The starting design is a 116-residue nanobody, modelled against a largely helical surface of an ECF-subfamily RNA polymerase sigma-70 factor from Ilumatobacter. Every structure and binding effect described here is computed, not measured.

Target sequence: MEPNTRVMRSMVVQVTENHDGSATGGTPTTSAATTATTADAAPATRLRTDDFDEFCVAVQPSLARALALTLNDAELGRDAAAEGLTRAWARWSSVSAMDNPAGWVYRVGLNWARSRLRKRRREVSTAFPPDRSRTSAAIDGYDDAVAGALARLSPDHRAVVVARYYLDWSEAATAAALEVPAGTVKSRLSRALERLDDDLRSDG

Starting binder: QLQLVESGGGLVQAGGSLRLSCTASGSRSIMGWFRQGPGKEREFVAYIIWVVRRTYYADSVKGRFTISRDNAKNTLYLQMNSLKSEDTAVYYCAAWRLRSGEPEVWGKGTRVTVSS

This is the structural model for those sequences.
């Protein structure tokens, strides 16, 4: 009996939306809003602050992990997410008006981290050779097989795979978030998927 | 040719637990479970995209079932807890590539019967 392909694809889309449900189930307890109960700020000002706090709770875990996967570095990924969120607060009126504020945070964090990696490479080159055996074993829920497969992709290819399949953004949303043409996302994704499929086919 | 072999099905009382296994002779980017109950169409249960370790569940099993994969053993698992009579079905292992977006290879299935 053949499976119903149309239903399967519909459920794939639904499961992507249920990812938000998992995050909701995991974070309802932070009650940071209760510690602010003594503030009698104007309703609009308090709502804006609560709006940013709700945004952070909703996106920080997924963005930190997405950046960790993209950068192949758990600590740098967390720092990149924190930096992106810090900059989003400074510009919250404009960031909150965007179609995908999380995409803005992801891109800003990624750019910040890449700049730090370029500085680190220059400093290490001057003093000591870099250690290329580093793994991402510290990423929560991430195993060695996943780290190996993603690590063999270029950073640009890792970014589109993570955006498309971990963050579950469309090609258009990915292109907007990474500030590259949609055709570039499409070609990077095609090459990345081919590489990943090749790695898996070597077993069968 | 990629081959998928399920095991672990059986008879269990409502509220009980079972763990299904699916041993694969090769690999694909996505592996998952589907089921077909008596007189029903085959339906999605769960899958995992192992390269980013992203899991997905049907609403009917969320919180009761857990999918996992042992990449070293090339084995997919489905831990089924708090089983209900409506979970009675033949459970099928499936595998597919990220590019296909739909199952490409199926196992023969393993029967799970939940007595009410």

Residues are numbered sequentially along each chain, not by an antibody scheme. The binder's Ile49, Trp50, Val51 and Val52 form a hydrophobic stretch against the target's Ala145, Val146, Tyr165, Tyr166, Leu196 and Leu200. Binder Arg54 hydrogen-bonds to the backbone of target Tyr166. In another binder loop, Leu98 lies against target Tyr165 and Leu193, and Arg99 forms a salt bridge with target Asp197. The binder's Phe34, Phe44, Tyr47 and Trp96 gather around target Met8.

Each trial is made from, and compared with, the best design so far, called the parent sequence.

## Trial 1: Positions 50 and 103

Swapping Trp50 to Ile and Pro103 to Trp computes as strongly negative for binding. In the parent sequence, Trp50 covers target Ala145, Val146 and Leu200, while Pro103 only grazes target Pro3. The variant has no reliable pose, so neither swap can be singled out.

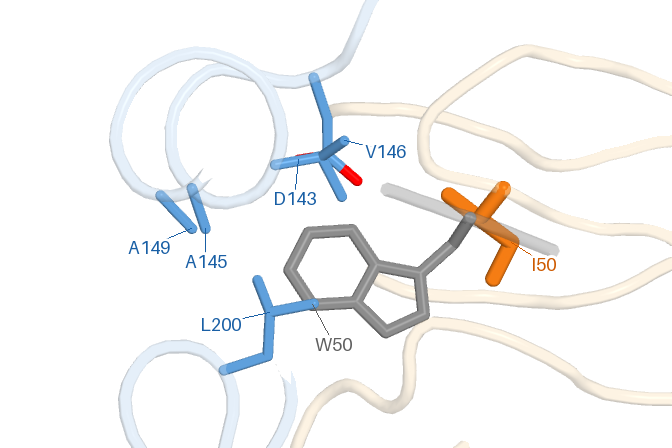
Trp50 to Ile, with the old side chain gray, the new one orange, and target residues including Ala145, Val146 and Leu200 blue. Here and below, any dashes link polar atoms that lie close in one sampled model; the discussion ignores those that don't recur across predictions.

## Trial 2: Positions 29 and 56

If Ser29 to Ile and Tyr56 to Gly are introduced, the predicted verdict is severe impairment. Both original residues are peripheral, Ser29 near target Asp197 and Leu200, and Tyr56 near target Tyr165. Such light contacts do not explain why the variant cannot be placed with confidence.

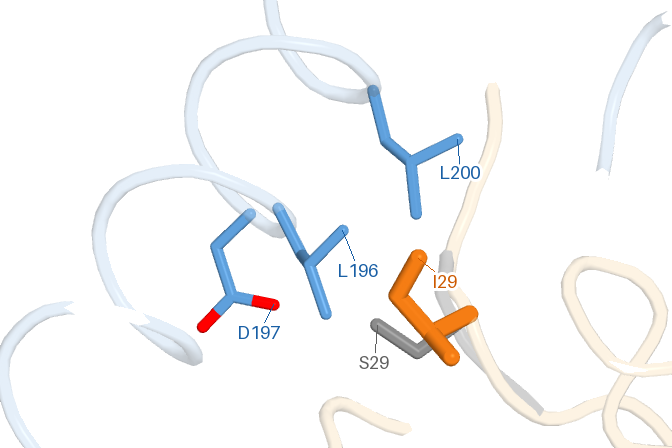
Ser29 to Ile, laid onto the parent's pose beside target Leu196, Asp197 and Leu200.

## Trial 3: Position 51

For Val51 to Tyr, the computed verdict is a large loss. Valine rests against target Leu196, and with tyrosine no dependable pose emerges. A long aromatic side chain with a polar tip is probably too much for this aliphatic site.

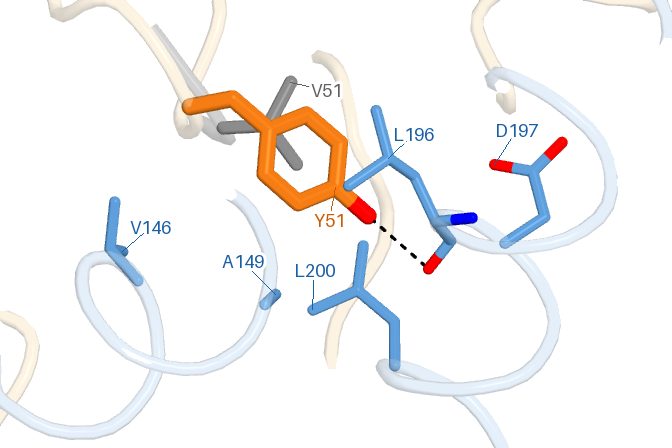
Val51 to Tyr, with target Val146, Ala149, Leu196 and Leu200.

## Trial 4: Positions 51 and 103

If Val51 to Gly and Pro103 to Tyr were made, binding would be expected to suffer badly. Glycine removes the side chain that meets target Leu196, while tyrosine adds bulk near target Pro3. Either could be responsible, as the variant's placement is uncertain.

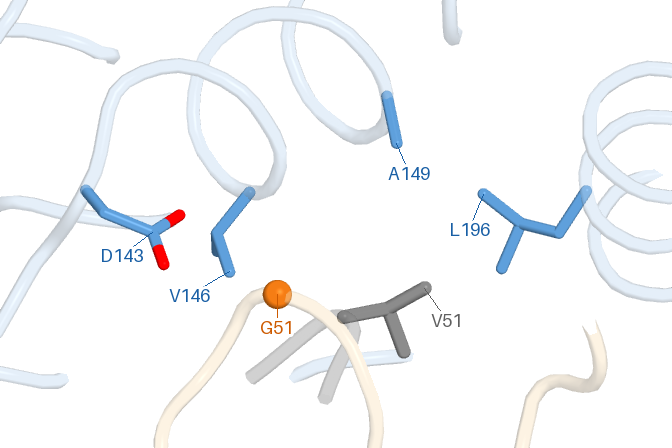
Val51 to Gly, laid onto the parent's pose near target Val146, Ala149 and Leu196.

## Trial 5: Positions 27 and 52

Ser27 to Phe with Val52 to Met computes as strongly negative against the parent sequence. Ser27 originally touches target Leu200, and Val52 nestles against target Tyr165 and Tyr166. Both replacements are larger, which suggests crowding, but there is no trustworthy pose to confirm it.

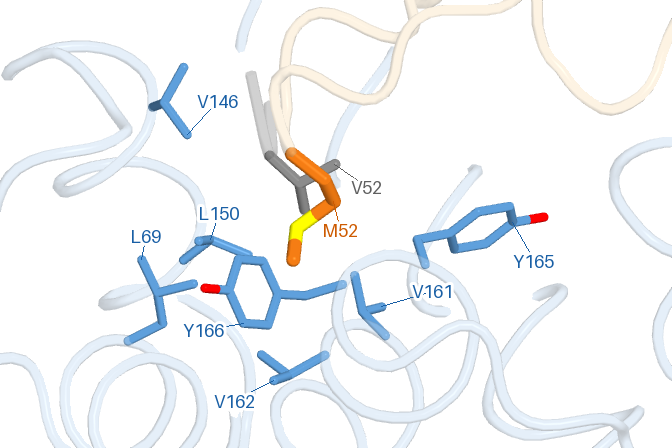
Val52 to Met among target Leu69, Val162, Tyr165 and Tyr166.

## Trial 6: Positions 28 and 47

With Arg28 to Tyr and Tyr47 to Trp, the prediction is impairment. Either residue at position 28 merely brushes target Leu200. Tyr47 contacts target Met8 and Val12, whereas Trp47, in a shifted pose, keeps only Val12. Losing the methionine contact may contribute, though the swaps are not separated. The starting design remains the parent sequence.

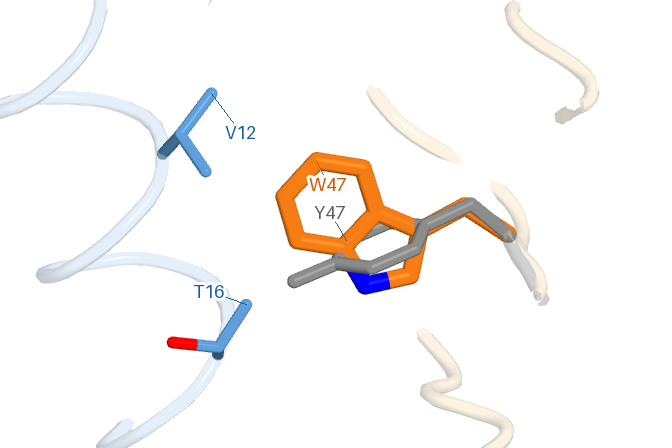
Tyr47 to Trp near target Val12 and Thr16, with the old binder laid onto the new pose.

## Trial 7: Positions 54 and 101

Arg54 to Lys is paired with Gly101 to Pro, and the computed verdict is a gain. Lys54 keeps the contact and backbone hydrogen bond with target Tyr166 and adds a salt bridge to target Asp168. Gly101 skims target Arg9, while Pro101 has no consistent partner. The pose shifts, and binder Trp96 leaves target Met8. The new charge pair or a loop stiffened by proline could account for the result. Both swaps are carried forward.

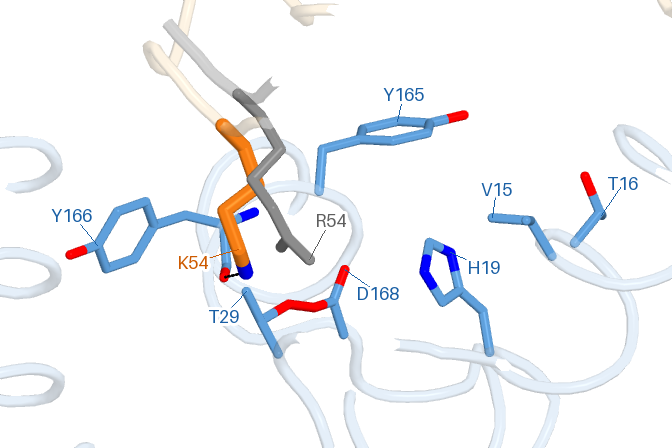
Arg54 to Lys beside target Tyr165, Tyr166 and Asp168.

## Trial 8: Position 98

If Leu98 to Trp were made, predicted binding would be severely compromised. Leucine fits against target Tyr165 and Leu193, and the tryptophan variant finds no convincing pose. Hydrophobicity alone seems insufficient here, as the rigid indole is probably too large.

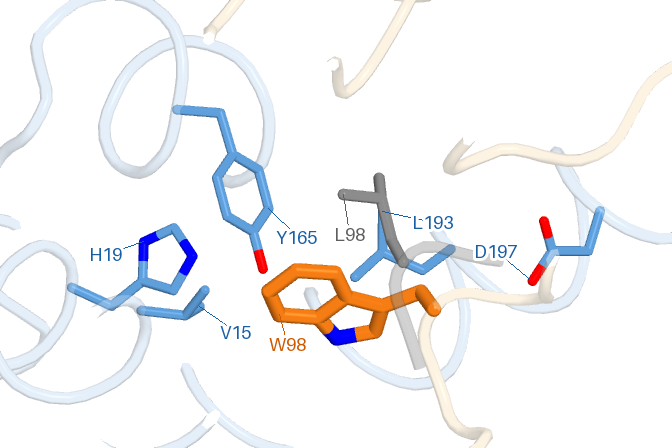
Leu98 to Trp, with target Tyr165, Leu193 and Asp197.

## Trial 9: Position 53

Arg53 to Gly computes as positive for binding. In the parent sequence, arginine lies against target Gly141 and hydrogen-bonds to its backbone. Glycine gives this up and only grazes target Arg65 as the pose shifts. Removing a bulky cation near that arginine, or freeing the loop's backbone, may outweigh the lost bond. Gly53 joins the parent sequence.

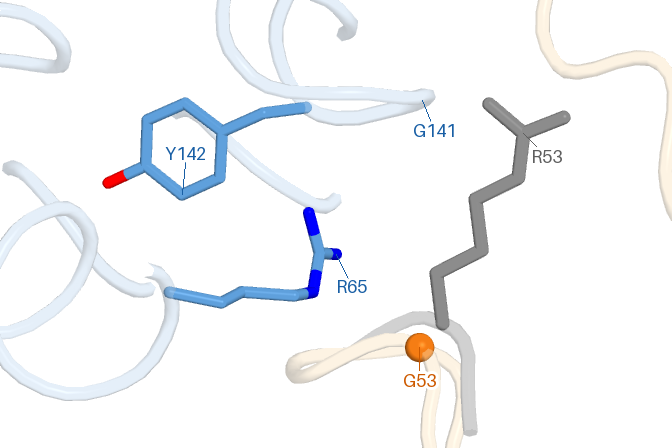
Arg53 to Gly near target Arg65, Gly141 and Tyr142.

## Trial 10: Positions 50 and 54

If Trp50 to Leu and Lys54 to Arg are introduced, the predicted verdict is improvement. The pose shifts, and leucine holds target Val146 as tryptophan does, with less bulk. Lys54 by now lacks its salt bridge, and arginine preserves the contact and backbone hydrogen bond with target Tyr166. These unchanged partners do not reveal which swap helps. Both are kept.

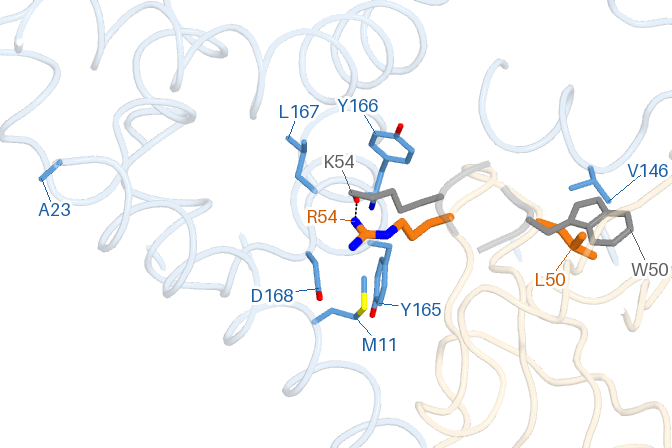
Lys54 to Arg and Trp50 to Leu, with target Val146, Tyr165, Tyr166 and Asp168.

## Trial 11: Positions 54 and 96

For Arg54 to Val with Trp96 to Gln, the computed verdict is a loss. Valine still touches target Tyr166, but its side chain cannot donate the hydrogen bond. Gln96 brushes target Val7 and Met11, where Trp96 has no steady partner. The shifted pose adds hydrogen bonds from binder Ser25 and Ser27 to the target backbone at Leu200, Ser202 and Asp203, which apparently do not compensate.

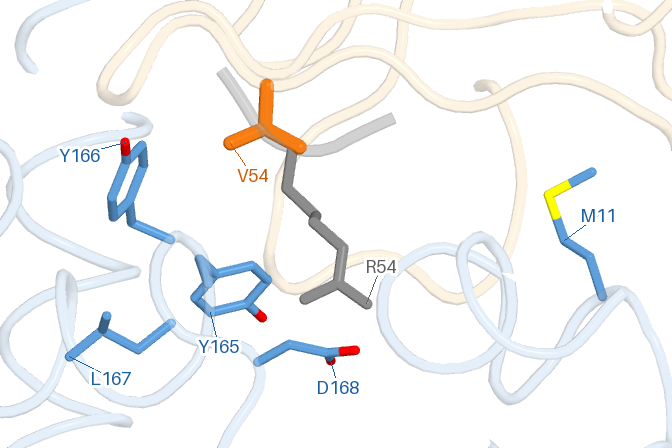
Arg54 to Val beside target Tyr165, Tyr166 and Asp168.

## Trial 12: Position 102

If Glu102 to Thr were made, binding would be expected to stay about the same. Faint contacts with target Pro3 and Asn4 give way to a closer one with Thr5, suggesting that this edge of the interface contributes little. The parent sequence keeps Glu102.

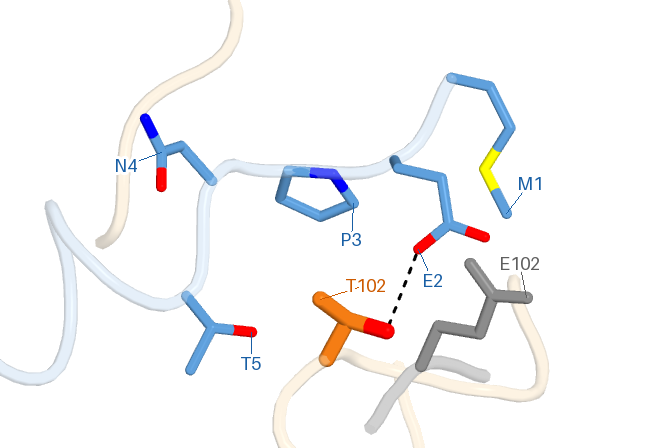
Glu102 to Thr near target Pro3, Asn4 and Thr5.

## Trial 13: Positions 56 and 101

Tyr56 to Thr with Pro101 to Met computes as essentially flat for binding. Position 56 trades glancing contacts with target Tyr165 and Asp168 for packing against Val15, while position 101 stays loosely beside target Asn4. The pose shifts and binder Arg54 meets Asp168, without evident net benefit. Neither swap is kept.

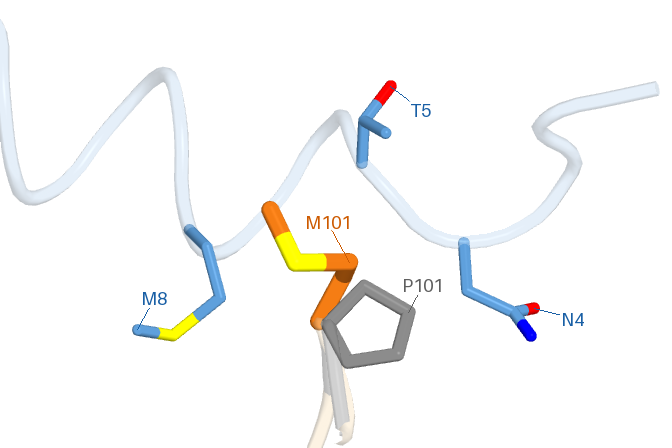
Pro101 to Met near target Asn4, Thr5 and Met8, with the old binder laid onto the new pose.

## Trial 14: Position 99

Introducing Arg99 to Leu brings a prediction of severe impairment. Arginine both lies along target Leu193 and pairs with Asp197. The variant adopts a different pose, with Leu99 against target Leu69, Val146 and Leu150 and its backbone hydrogen-bonded to target Arg65. The salt bridge probably helps set the binder's orientation, which an uncharged side chain cannot do in the same way.

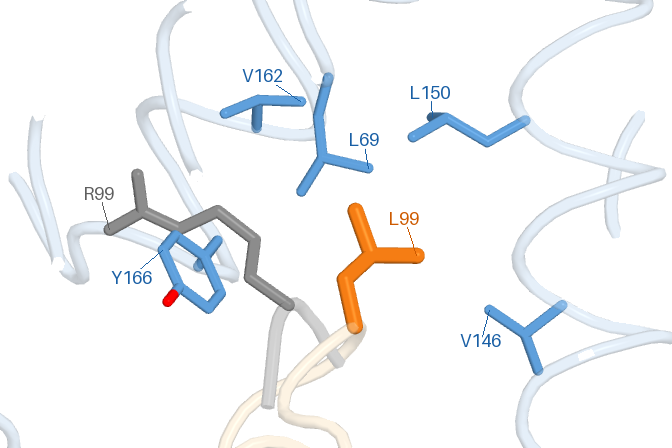
Arg99 to Leu among target Leu69, Val146 and Leu150, with the old binder laid onto the new pose.

## Trial 15: Positions 51 and 56

For Val51 to Leu with Tyr56 to Asn, the computed verdict is a large loss. Leucine retains target Val146 and Leu196 and also reaches Leu150, while Asn56 loses tyrosine's light contacts. In the shifted pose, binder Phe34 meets target Met11 and binder Arg54 meets target Asp168, but the hydrogen bond to target Tyr166 disappears. The longer leucine may displace the loop, although Asn56 could also contribute.

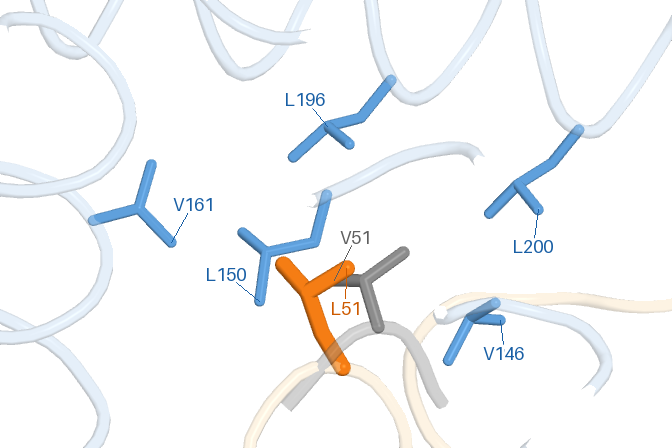
Val51 to Leu among target Val146, Leu150 and Leu196.

## Trial 16: Positions 52 and 101

If Val52 to Lys and Pro101 to Tyr were made, predicted binding would be badly compromised. Val52 sits against target Tyr165 and Tyr166, its backbone hydrogen-bonded to target Arg65, while Pro101 only skirts target Pro3 and Asn4. Burying lysine's charge is a plausible cost, but the paired swaps and lack of a reliable pose leave the cause open.

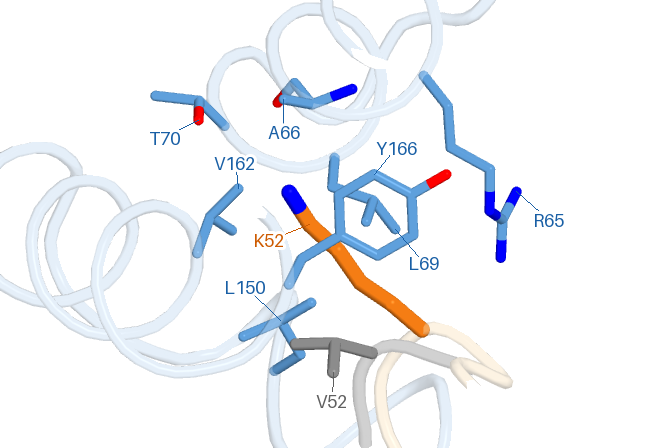
Val52 to Lys, laid onto the parent's pose among target Arg65, Leu69, Val162 and Tyr166.

## The resulting design

The best design is that of trial 10, predicted to bind far better than the start. It carries Trp50 to Leu, Arg53 to Gly and Gly101 to Pro, with position 54 back at arginine, and its interface is modelled with confidence.

Final binder: QLQLVESGGGLVQAGGSLRLSCTASGSRSIMGWFRQGPGKEREFVAYIILVVGRTYYADSVKGRFTISRDNAKNTLYLQMNSLKSEDTAVYYCAAWRLRSPEPEVWGKGTRVTVSS

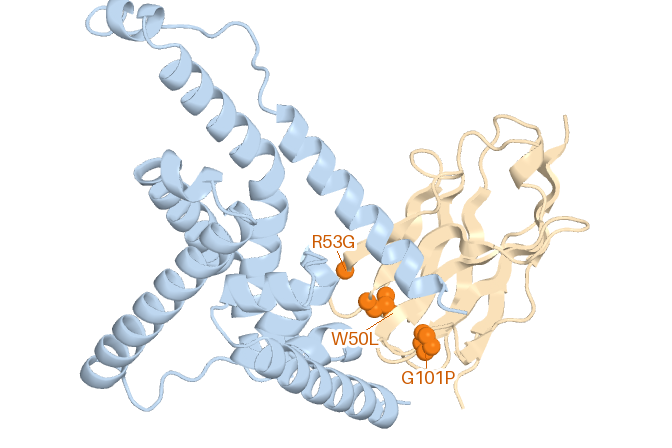
The whole final complex, with the target pale blue, the binder pale orange and the side chains that differ from the start as orange spheres.

## What the target wants

The predictions favor a compact aliphatic stretch on the binder: Ile49 against target Tyr165, Leu50 against Val146, Val51 against Val146 and Leu196, and Val52 against Tyr165 and Tyr166. Glycine is preferred to arginine just after it, at position 53. Binder Leu98 extends this hydrophobic surface to target Tyr165 and Leu193.

Around that core, they favor long, basic side chains at binder positions 54 and 99, the first donating a hydrogen bond to the backbone of target Tyr166 and the second pairing with target Asp197. Binder Asn71 also hydrogen-bonds to target Asp144, and binder Arg97 touches Asp197 while lying near the like charge of target Arg201, though neither position is tested.

The predictions disfavor large aromatics at binder positions 51 and 98, and leucine in place of Arg99. Paired swaps warn, less directly, against shrinking or lengthening Val51, placing a long or charged residue at 52, and removing the donor at 54. Extra contacts alone bring no dependable predicted benefit, so the favored binder keeps its core side chains modest in size and its two arginine anchors intact.